Substitutions in a nanobody modelled against a Bosea VbhA domain

The surface covered by the binder consisted of two helical stretches and the loops that follow them, with charged side chains set around a hydrophobic patch. It belonged to an antitoxin VbhA domain-containing protein from an unclassified Bosea, and the binder was a nanobody of 114 residues. All structures and effects on binding were computed, so they are plausible estimates and not measurements.

Target sequence, possibly one domain of the protein: MDAMPFSSLSDPIEIARAQAALDQAWSEIERLGVTFHGAPEGERARAAQIVAGLMSQSVSDEELVRRVVTRFIDLRG

Starting nanobody: QVQLVESGGGLVQVGGSLRLSCVVSGSISDNYVAGWYRQAPGKRREMVADIFASGSTYYAGSVKGRFTISRDNAKKTSYLQMNNVKPEDTGVYYCRLLKNSGYWGQGTQVTVSS

In silico complex, binder last:
């Protein structure tokens, strides 16, 4: 289950950026206390897919985290 | 169930200040993201500011340094302090709340006049 979620990225700087964004966004998502539809591991994988999809955008690391959290909630369900 | 009511909009002179408020009514715990968005005529609704349950704040580049988002959980209220306003800040301002889903207020008009 803990396969490399950013295996499509080859640049170590981009991989580190994506992982940091996921870690920070996940902490914020957990703080929200949302009701998960499935196992937490699956929901974290969904958040990782959102991170991966946003990596091409020219935004700050902080804005990346904000977008991950907001899209995670907007795309529920 | 959950309702968001904005207030504080109106006419403000260029360079002036205005404070928007958003009151959350209904049964909801304080662990939500509170945000402000705006929409000018003919444009998409855009993010202005978010404040997360952690207290972390985020701003659009066009307002950073001029606007400040804050919240008072005891009053179930978020605030957007708008300083040094510009004509480009004219639009309808919507508060937003994110938790299990997203909620929107009905909006309050802000008009910046010279």

Numbering ran sequentially along each chain, not by an antibody scheme. In the starting model, the binder's CDR1 loop lay at target R31 and L32, CDR2 spanned the two helices, and CDR3 reached target T70, I73, D74 and the nearby loops. Each round compared one substitution with the reference, meaning the best design up to that point.

Round 1 changed Y to V at position 58, in CDR2. With valine in place, predicted binding was far weaker than for the reference. The tyrosine had rested against target E62 and R66, whereas the variant could not be placed reliably on the target. A short, branched side chain probably could not cover these long residues as a ring did. Y58 stayed.

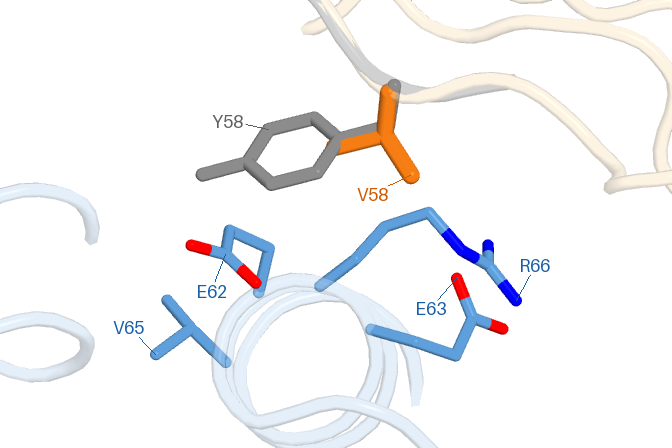
Y to V at binder position 58, laid onto the earlier pose, with the old side chain gray, the new one orange and target E62, E63, V65 and R66 blue. Here and below, any dashes link polar atoms that lie close in one sampled model; the text goes by what most predictions agree on, which may be fewer bonds.

Round 2 tried S to A at position 101, in CDR3. The variant was expected to bind about as tightly as the reference. Either residue only grazed target I73, suggesting that the serine hydroxyl contributed little. Binder V33 lost its contact with target L32 at no evident cost, and the substitution was not kept.

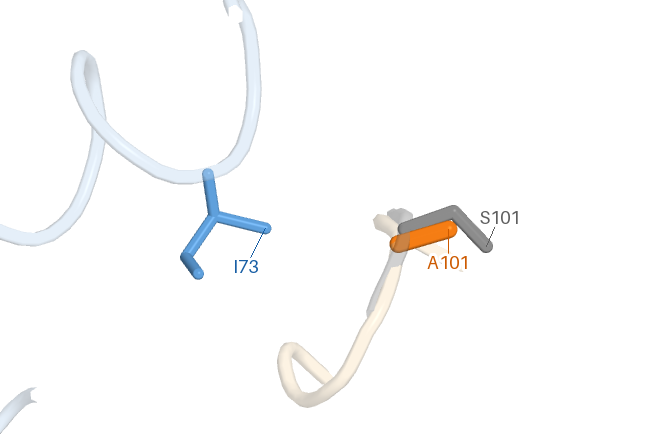
S to A at binder position 101, with target I73.

In round 3, S to R at position 101 raised predicted binding. Arginine also just brushed target I73, while binder V33 came off target L32 and binder N100 lost its hydrogen bond to the backbone of target T35. These contacts did not explain the gain. The R101 design became the reference.

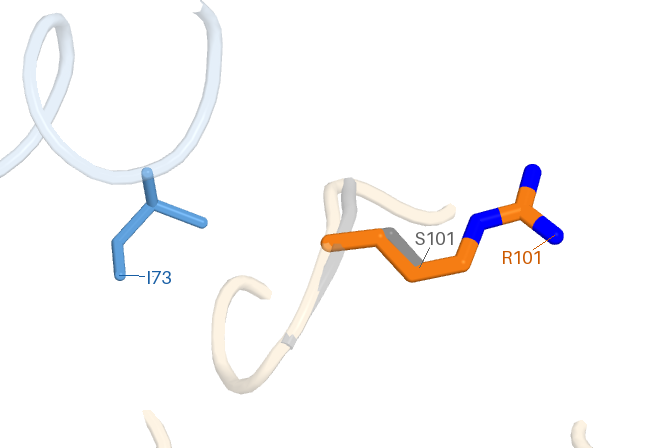
S to R at binder position 101, with target I73.

Round 4 compared R to Y at position 96, in CDR3, with the reference, and the computed outcome was strongly negative for binding. The arginine had formed a salt bridge with target D74, which the tyrosine scarcely reached. A neutral ring presumably could not replace a positive charge opposite this carboxylate. R96 was retained.

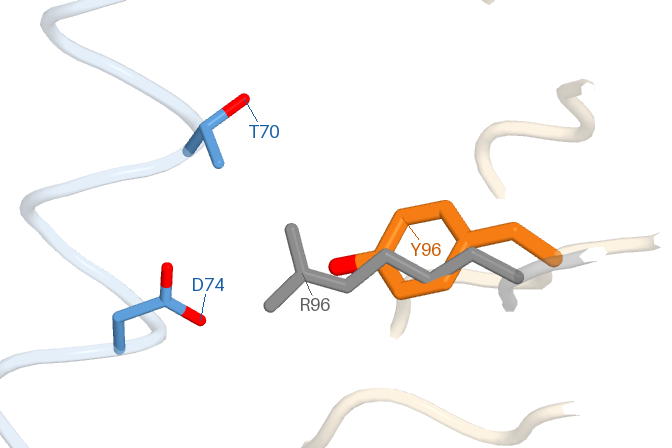
R to Y at binder position 96, with target T70 and D74.

With N to T at position 100 in round 5, modelled binding was weaker than for the reference. This CDR3 asparagine had made light contact with target V34, I73 and R76, and threonine no longer reached V34. Branching close to the backbone may have suited the loop less well, though such faint contacts left the cause uncertain. N100 stayed.

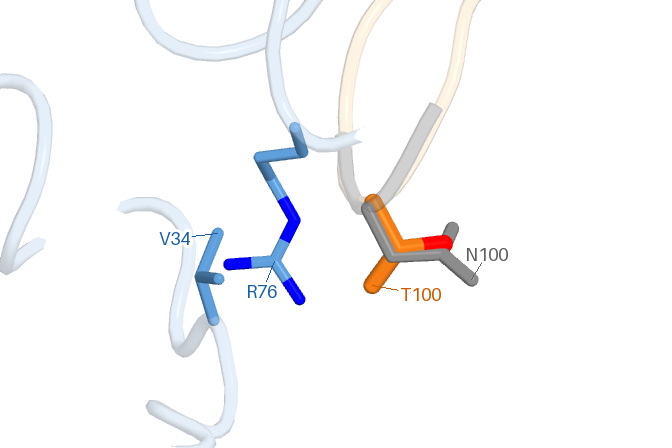
N to T at binder position 100, with target V34 and R76.

Round 6 tried Y to N at position 58, giving a variant expected to bind less tightly than the reference. Asparagine still lay against target R66 but gave up target E62, and a new contact between binder L98 and target V69 did not compensate. The small amide apparently supplied only part of the ring's surface, and it was not carried forward.

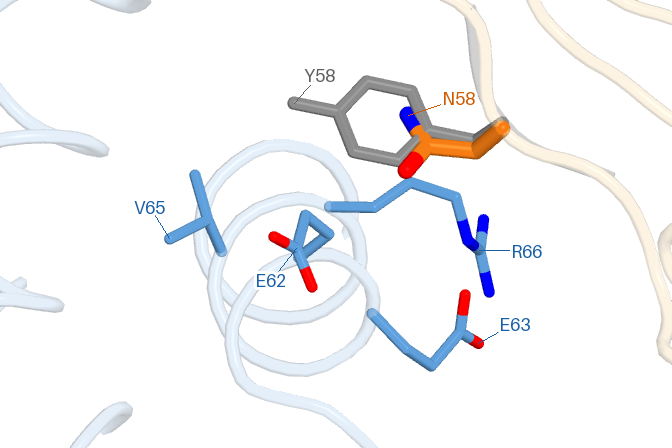
Y to N at binder position 58, with target E62, E63, V65 and R66.

In round 7, S to D at position 29, in CDR1, improved computed binding. Neither residue had a consistent contact with the target, and nearby binder N31 lost its hydrogen bonds to the backbone of target R31 and L32. The added charge may have altered the loop, but the contacts offered no reason for the gain. D29 joined R101 in the reference.

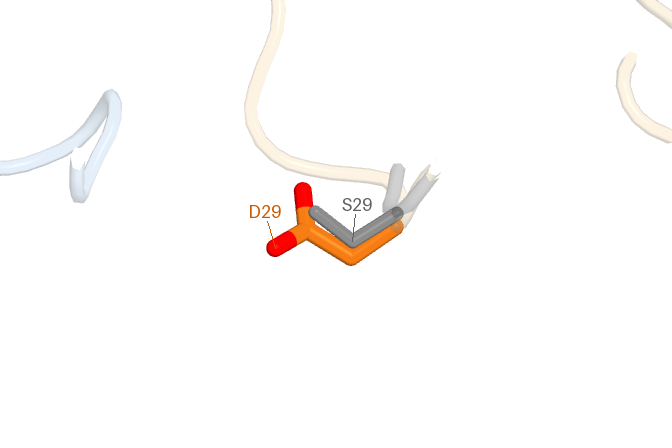
S to D at binder position 29, with no target residue close enough to be drawn.

Round 8 set F to A at position 52, in CDR2, against the reference, and the result was a large fall in predicted binding. The phenyl ring had bridged the helices, touching target E28, R66 and V69. With alanine, no dependable arrangement of the complex emerged. A methyl group probably left a gap in the middle of the interface. F52 stayed.

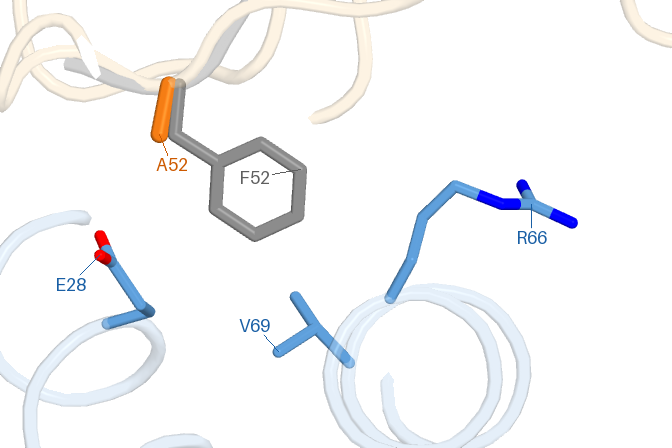
F to A at binder position 52, laid onto the earlier pose, with target E28, R66 and V69.

With N to Y at position 31, in CDR1, the round 9 variant had stronger predicted binding than the reference. The asparagine had leaned on target L32, yet the tyrosine made no lasting contact. Instead the binder shifted, and its neighbouring Y32 settled against target L32 and V34 and hydrogen bonded to the backbone of target T35. In exchange, binder F52 left target R66, binder A53 left target R31, and binder K99 lost its hydrogen bond to the backbone of target L32. The benefit seemed indirect, perhaps arising from the Y32 ring covering hydrophobic side chains. Y31 was carried forward with D29 and R101.

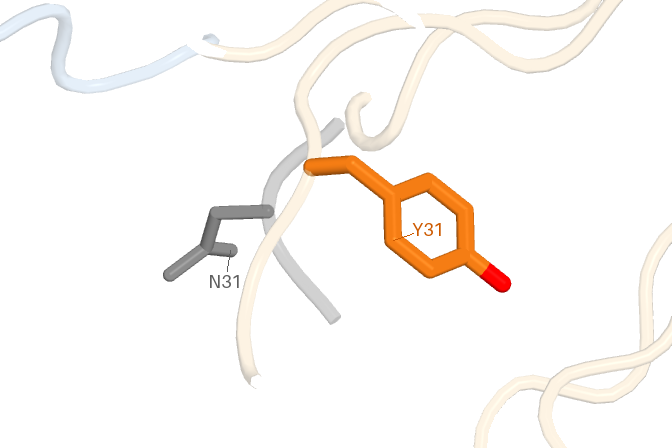
N to Y at binder position 31, with the old binder laid onto the new pose and no target residue close enough to be drawn.

Round 10 applied Y to V at position 58 to this new reference, and the variant was expected to bind far less tightly. Valine lost target E62 and only skimmed target R66. Binder F52 regained R66, but binder N100 lost a backbone hydrogen bond with target L75 and binder R101 came off target R76. The ring appeared to matter in the shifted pose too, and Y58 stayed.

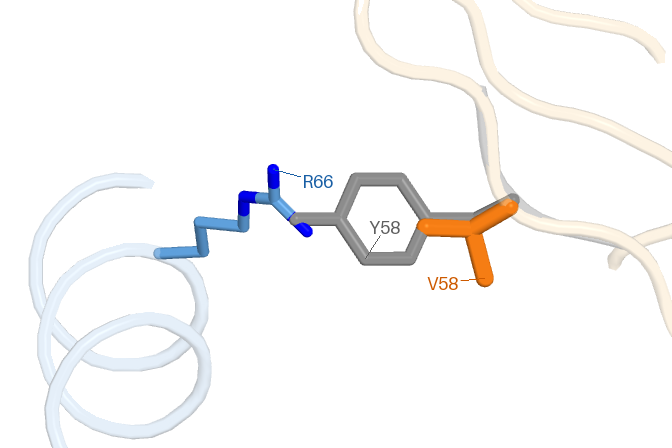
Y to V at binder position 58, with the old binder laid onto the new pose and target R66 drawn.

In round 11, G to S at position 102, in CDR3, kept predicted binding about steady. Both residues were in marginal contact with target D74. Binder R96 lost its salt bridge to D74 and sat near the like charge of target R66, while binder R101 left target R76. The contacts did not explain why these changes cost so little. The reference was unchanged.

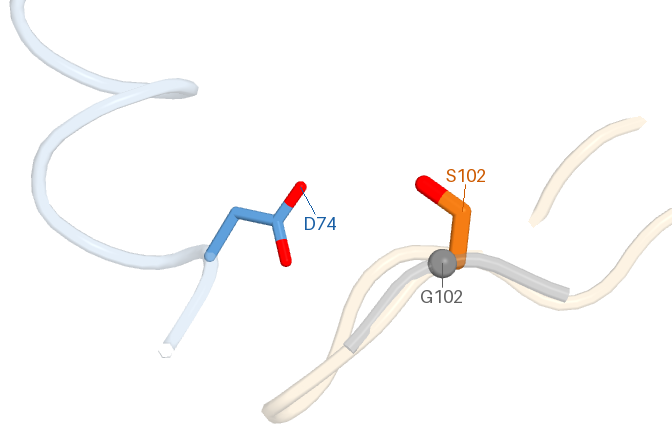
G to S at binder position 102, with target D74.

Round 12 compared A to G at position 53, in CDR2, with the reference, and the computed effect on binding was strongly negative. Alanine had grazed target L32, and glycine grazed target R31. The pose moved, restoring the contacts that binder F52 and K99 had lost in round 9 but taking binder Y32 away from target L32, V34 and T35. A more flexible backbone may have undermined the arrangement that engaged Y32. A53 was retained.

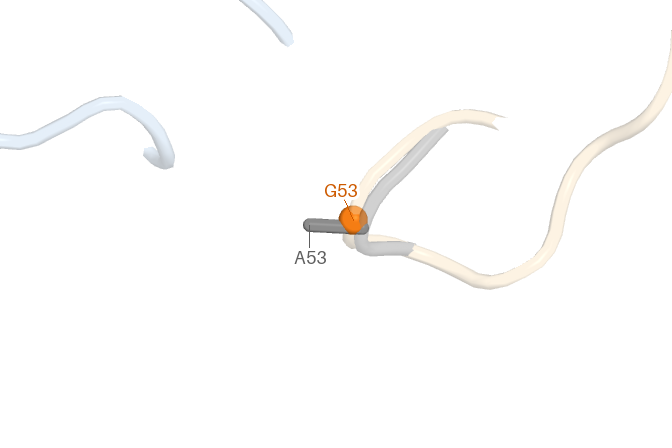
A to G at binder position 53, with the old binder laid onto the new pose and no target residue close enough to be drawn.

With L to E at position 98 in round 13, modelled binding was far weaker than for the reference. This CDR3 leucine had nestled against target T70, I73 and D74. Glutamate held only I73 and brought a negative charge close to D74, so repulsion probably added to the loss of nonpolar contact. Binder N100 and R101 also let go of target L75 and R76. L98 stayed.

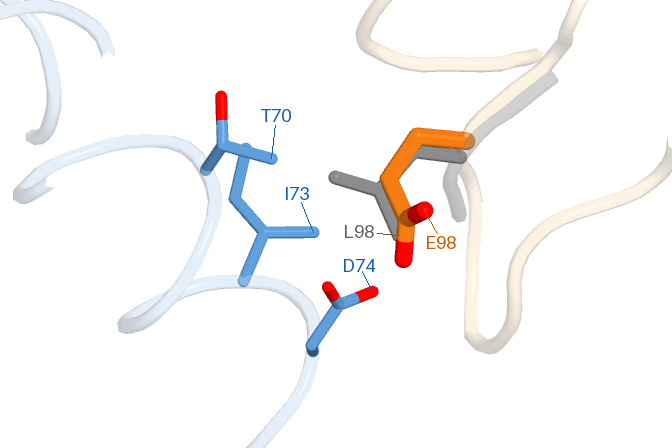
L to E at binder position 98, with target T70, I73 and D74.

Round 14 tried S to Y at position 56, in CDR2, and the variant was expected to bind less tightly than the reference. Serine had hydrogen bonded to target E28 and R31, whereas tyrosine merely brushed target E28 and E62. Its hydroxyl probably sat too far from the backbone to serve the same partners. S56 was kept.

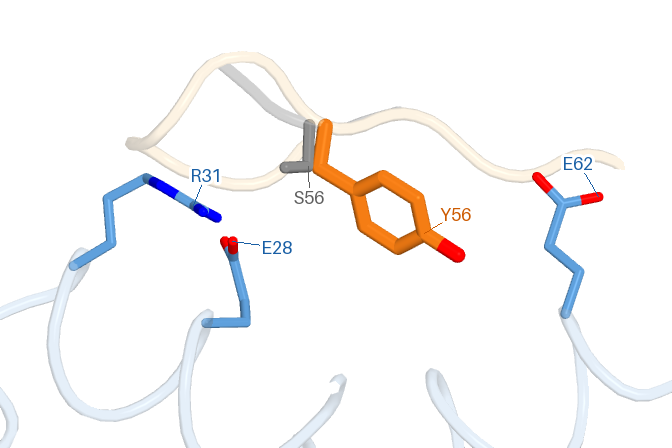
S to Y at binder position 56, with target E28, R31 and E62.

In round 15, S to Y at position 54, also in CDR2, sharply lowered predicted binding. Tyrosine preserved the contact with target R31 but lost the hydrogen bond to target E28. The binder shifted so that its Y31 and V33 met target L32 and its F52 met target R66, while its Y32 lost target L32, V34 and T35. The ring was probably too bulky for the reference pose. S54 stayed.

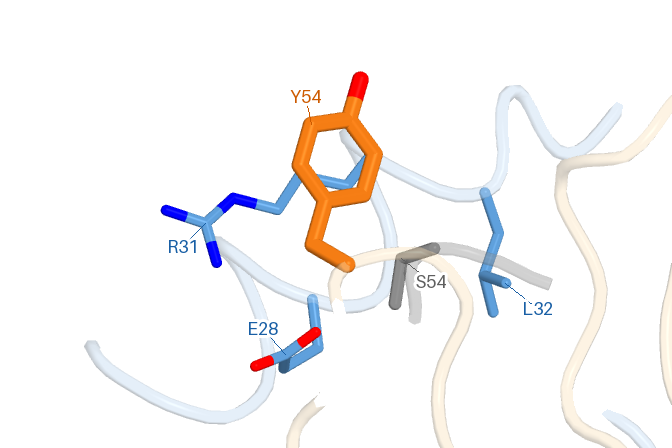
S to Y at binder position 54, with target E28, R31 and L32.

Round 16 set Y to F at position 58 against the reference, and the computed outcome was essentially flat. Phenylalanine lay against target E62 and R66 as tyrosine had. Together with the valine and asparagine results, this suggested that the ring did the work and the hydroxyl was dispensable. The reference kept Y58.

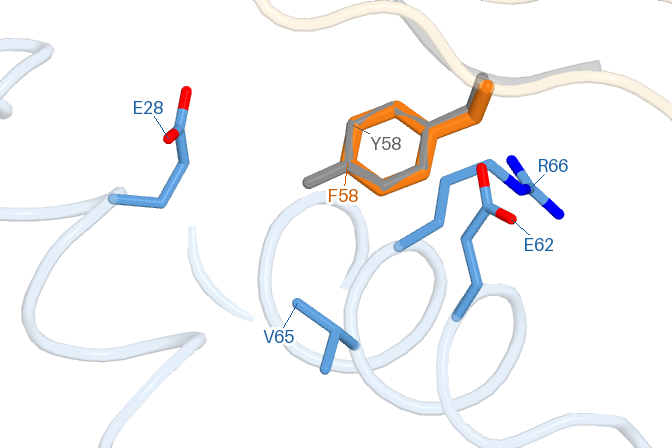
Y to F at binder position 58, with target E28, E62, V65 and R66.

With F to Y at position 52 in round 17, predicted binding was far weaker than for the reference. Phenylalanine had contacted target E28, L32, V69 and T70. Tyrosine lost T70, and binder D50 no longer lay snugly against target R66. This site apparently had little room for a hydroxyl, which is also costly to bury without a partner. F52 was retained.

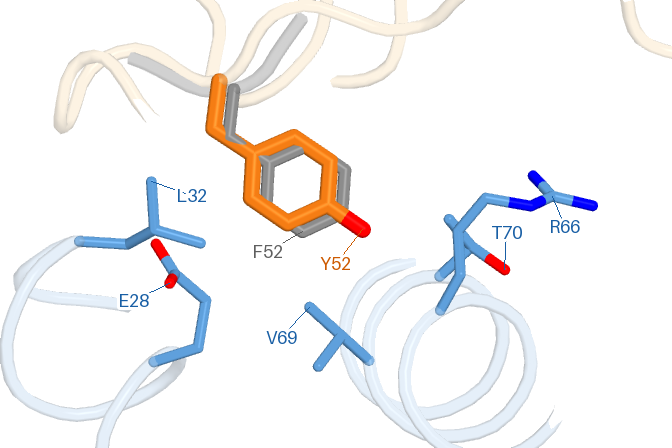
F to Y at binder position 52, with target E28, L32, R66, V69 and T70.

Round 18 tried Y to E at position 58, and the variant was expected to bind far less tightly than the reference. The tyrosine's contacts with target E62 and R66 gave way to a complex too uncertain to interpret. Loss of the ring was a likely cause, perhaps compounded by repulsion from target E62. Y58 stayed.

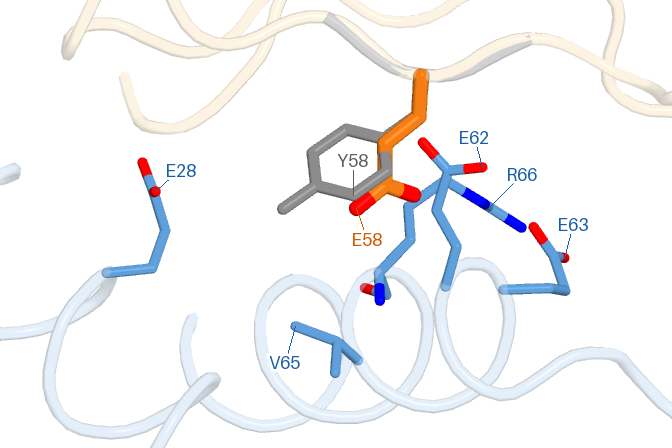
Y to E at binder position 58, laid onto the earlier pose, with target E28, E62, E63, V65 and R66.

In round 19, L to F at position 98 greatly reduced computed binding. Phenylalanine kept target I73 and D74 but lost target T70. The salt bridge from binder R96 to target D74 disappeared, as did the hydrogen bonds from binder Y32 and N100 to the backbone of target T35 and L75. Since glutamate had also fared badly, the site seemed to require leucine's shape as well as its nonpolar character. L98 was kept.

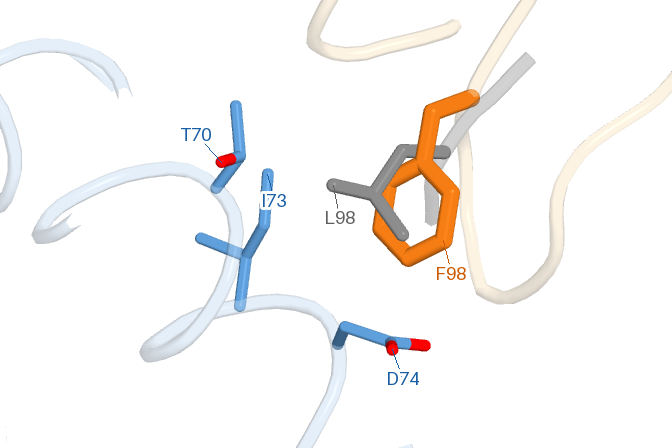
L to F at binder position 98, with target T70, I73 and D74.

The best design overall was the one from round 9, carrying S to D at position 29, N to Y at position 31 and S to R at position 101. It was predicted to bind far better than the starting nanobody, and its interface was modelled with confidence.

Final nanobody: QVQLVESGGGLVQVGGSLRLSCVVSGSIDDYYVAGWYRQAPGKRREMVADIFASGSTYYAGSVKGRFTISRDNAKKTSYLQMNNVKPEDTGVYYCRLLKNRGYWGQGTQVTVSS

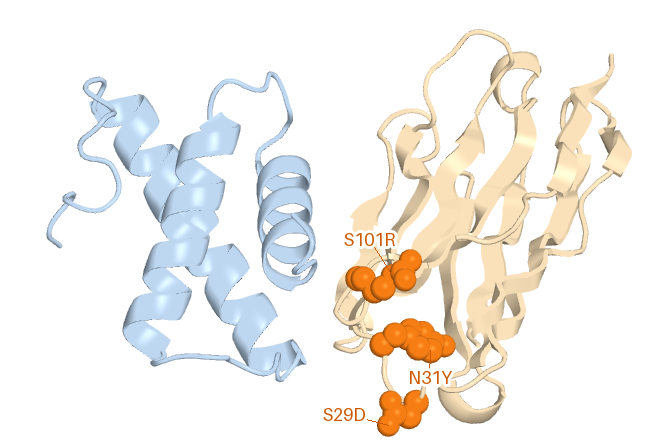
The whole final complex, with the target pale blue, the binder pale orange and the side chains that differ from the start as orange spheres.

The predictions favored D29, Y31 and R101 in the binder, although none gained a direct contact when introduced. Y31 seemed to act by bringing binder Y32 onto the target, where it finally covered L32, V34 and I73 and bonded to the T35 backbone. Binder M47 lay against target R66, and binder D50 and K64 formed salt bridges with target R66 and E62 respectively. Like Y32, these were never substituted, so their importance remained untested.

At the binder positions carrying the interface, the predictions favored phenylalanine at 52 between the helices, a tyrosine or phenylalanine ring at 58 over target E62 and R66, and leucine at 98 against target T70, I73 and D74. Around these they favored small hydrogen-bonding serines at 54 and 56 facing target E28 and R31, alanine over glycine at 53, and asparagine over threonine at 100. Arginine was preferred to tyrosine at 96, opposite target D74, though one variant lost that salt bridge without clear penalty. They disfavored shrinking the ring at 52 or adding a hydroxyl to it, removing the ring at 58, placing bulky rings at 54, 56 or 98, and setting glutamate at 58 or 98 beside the target's own acidic residues.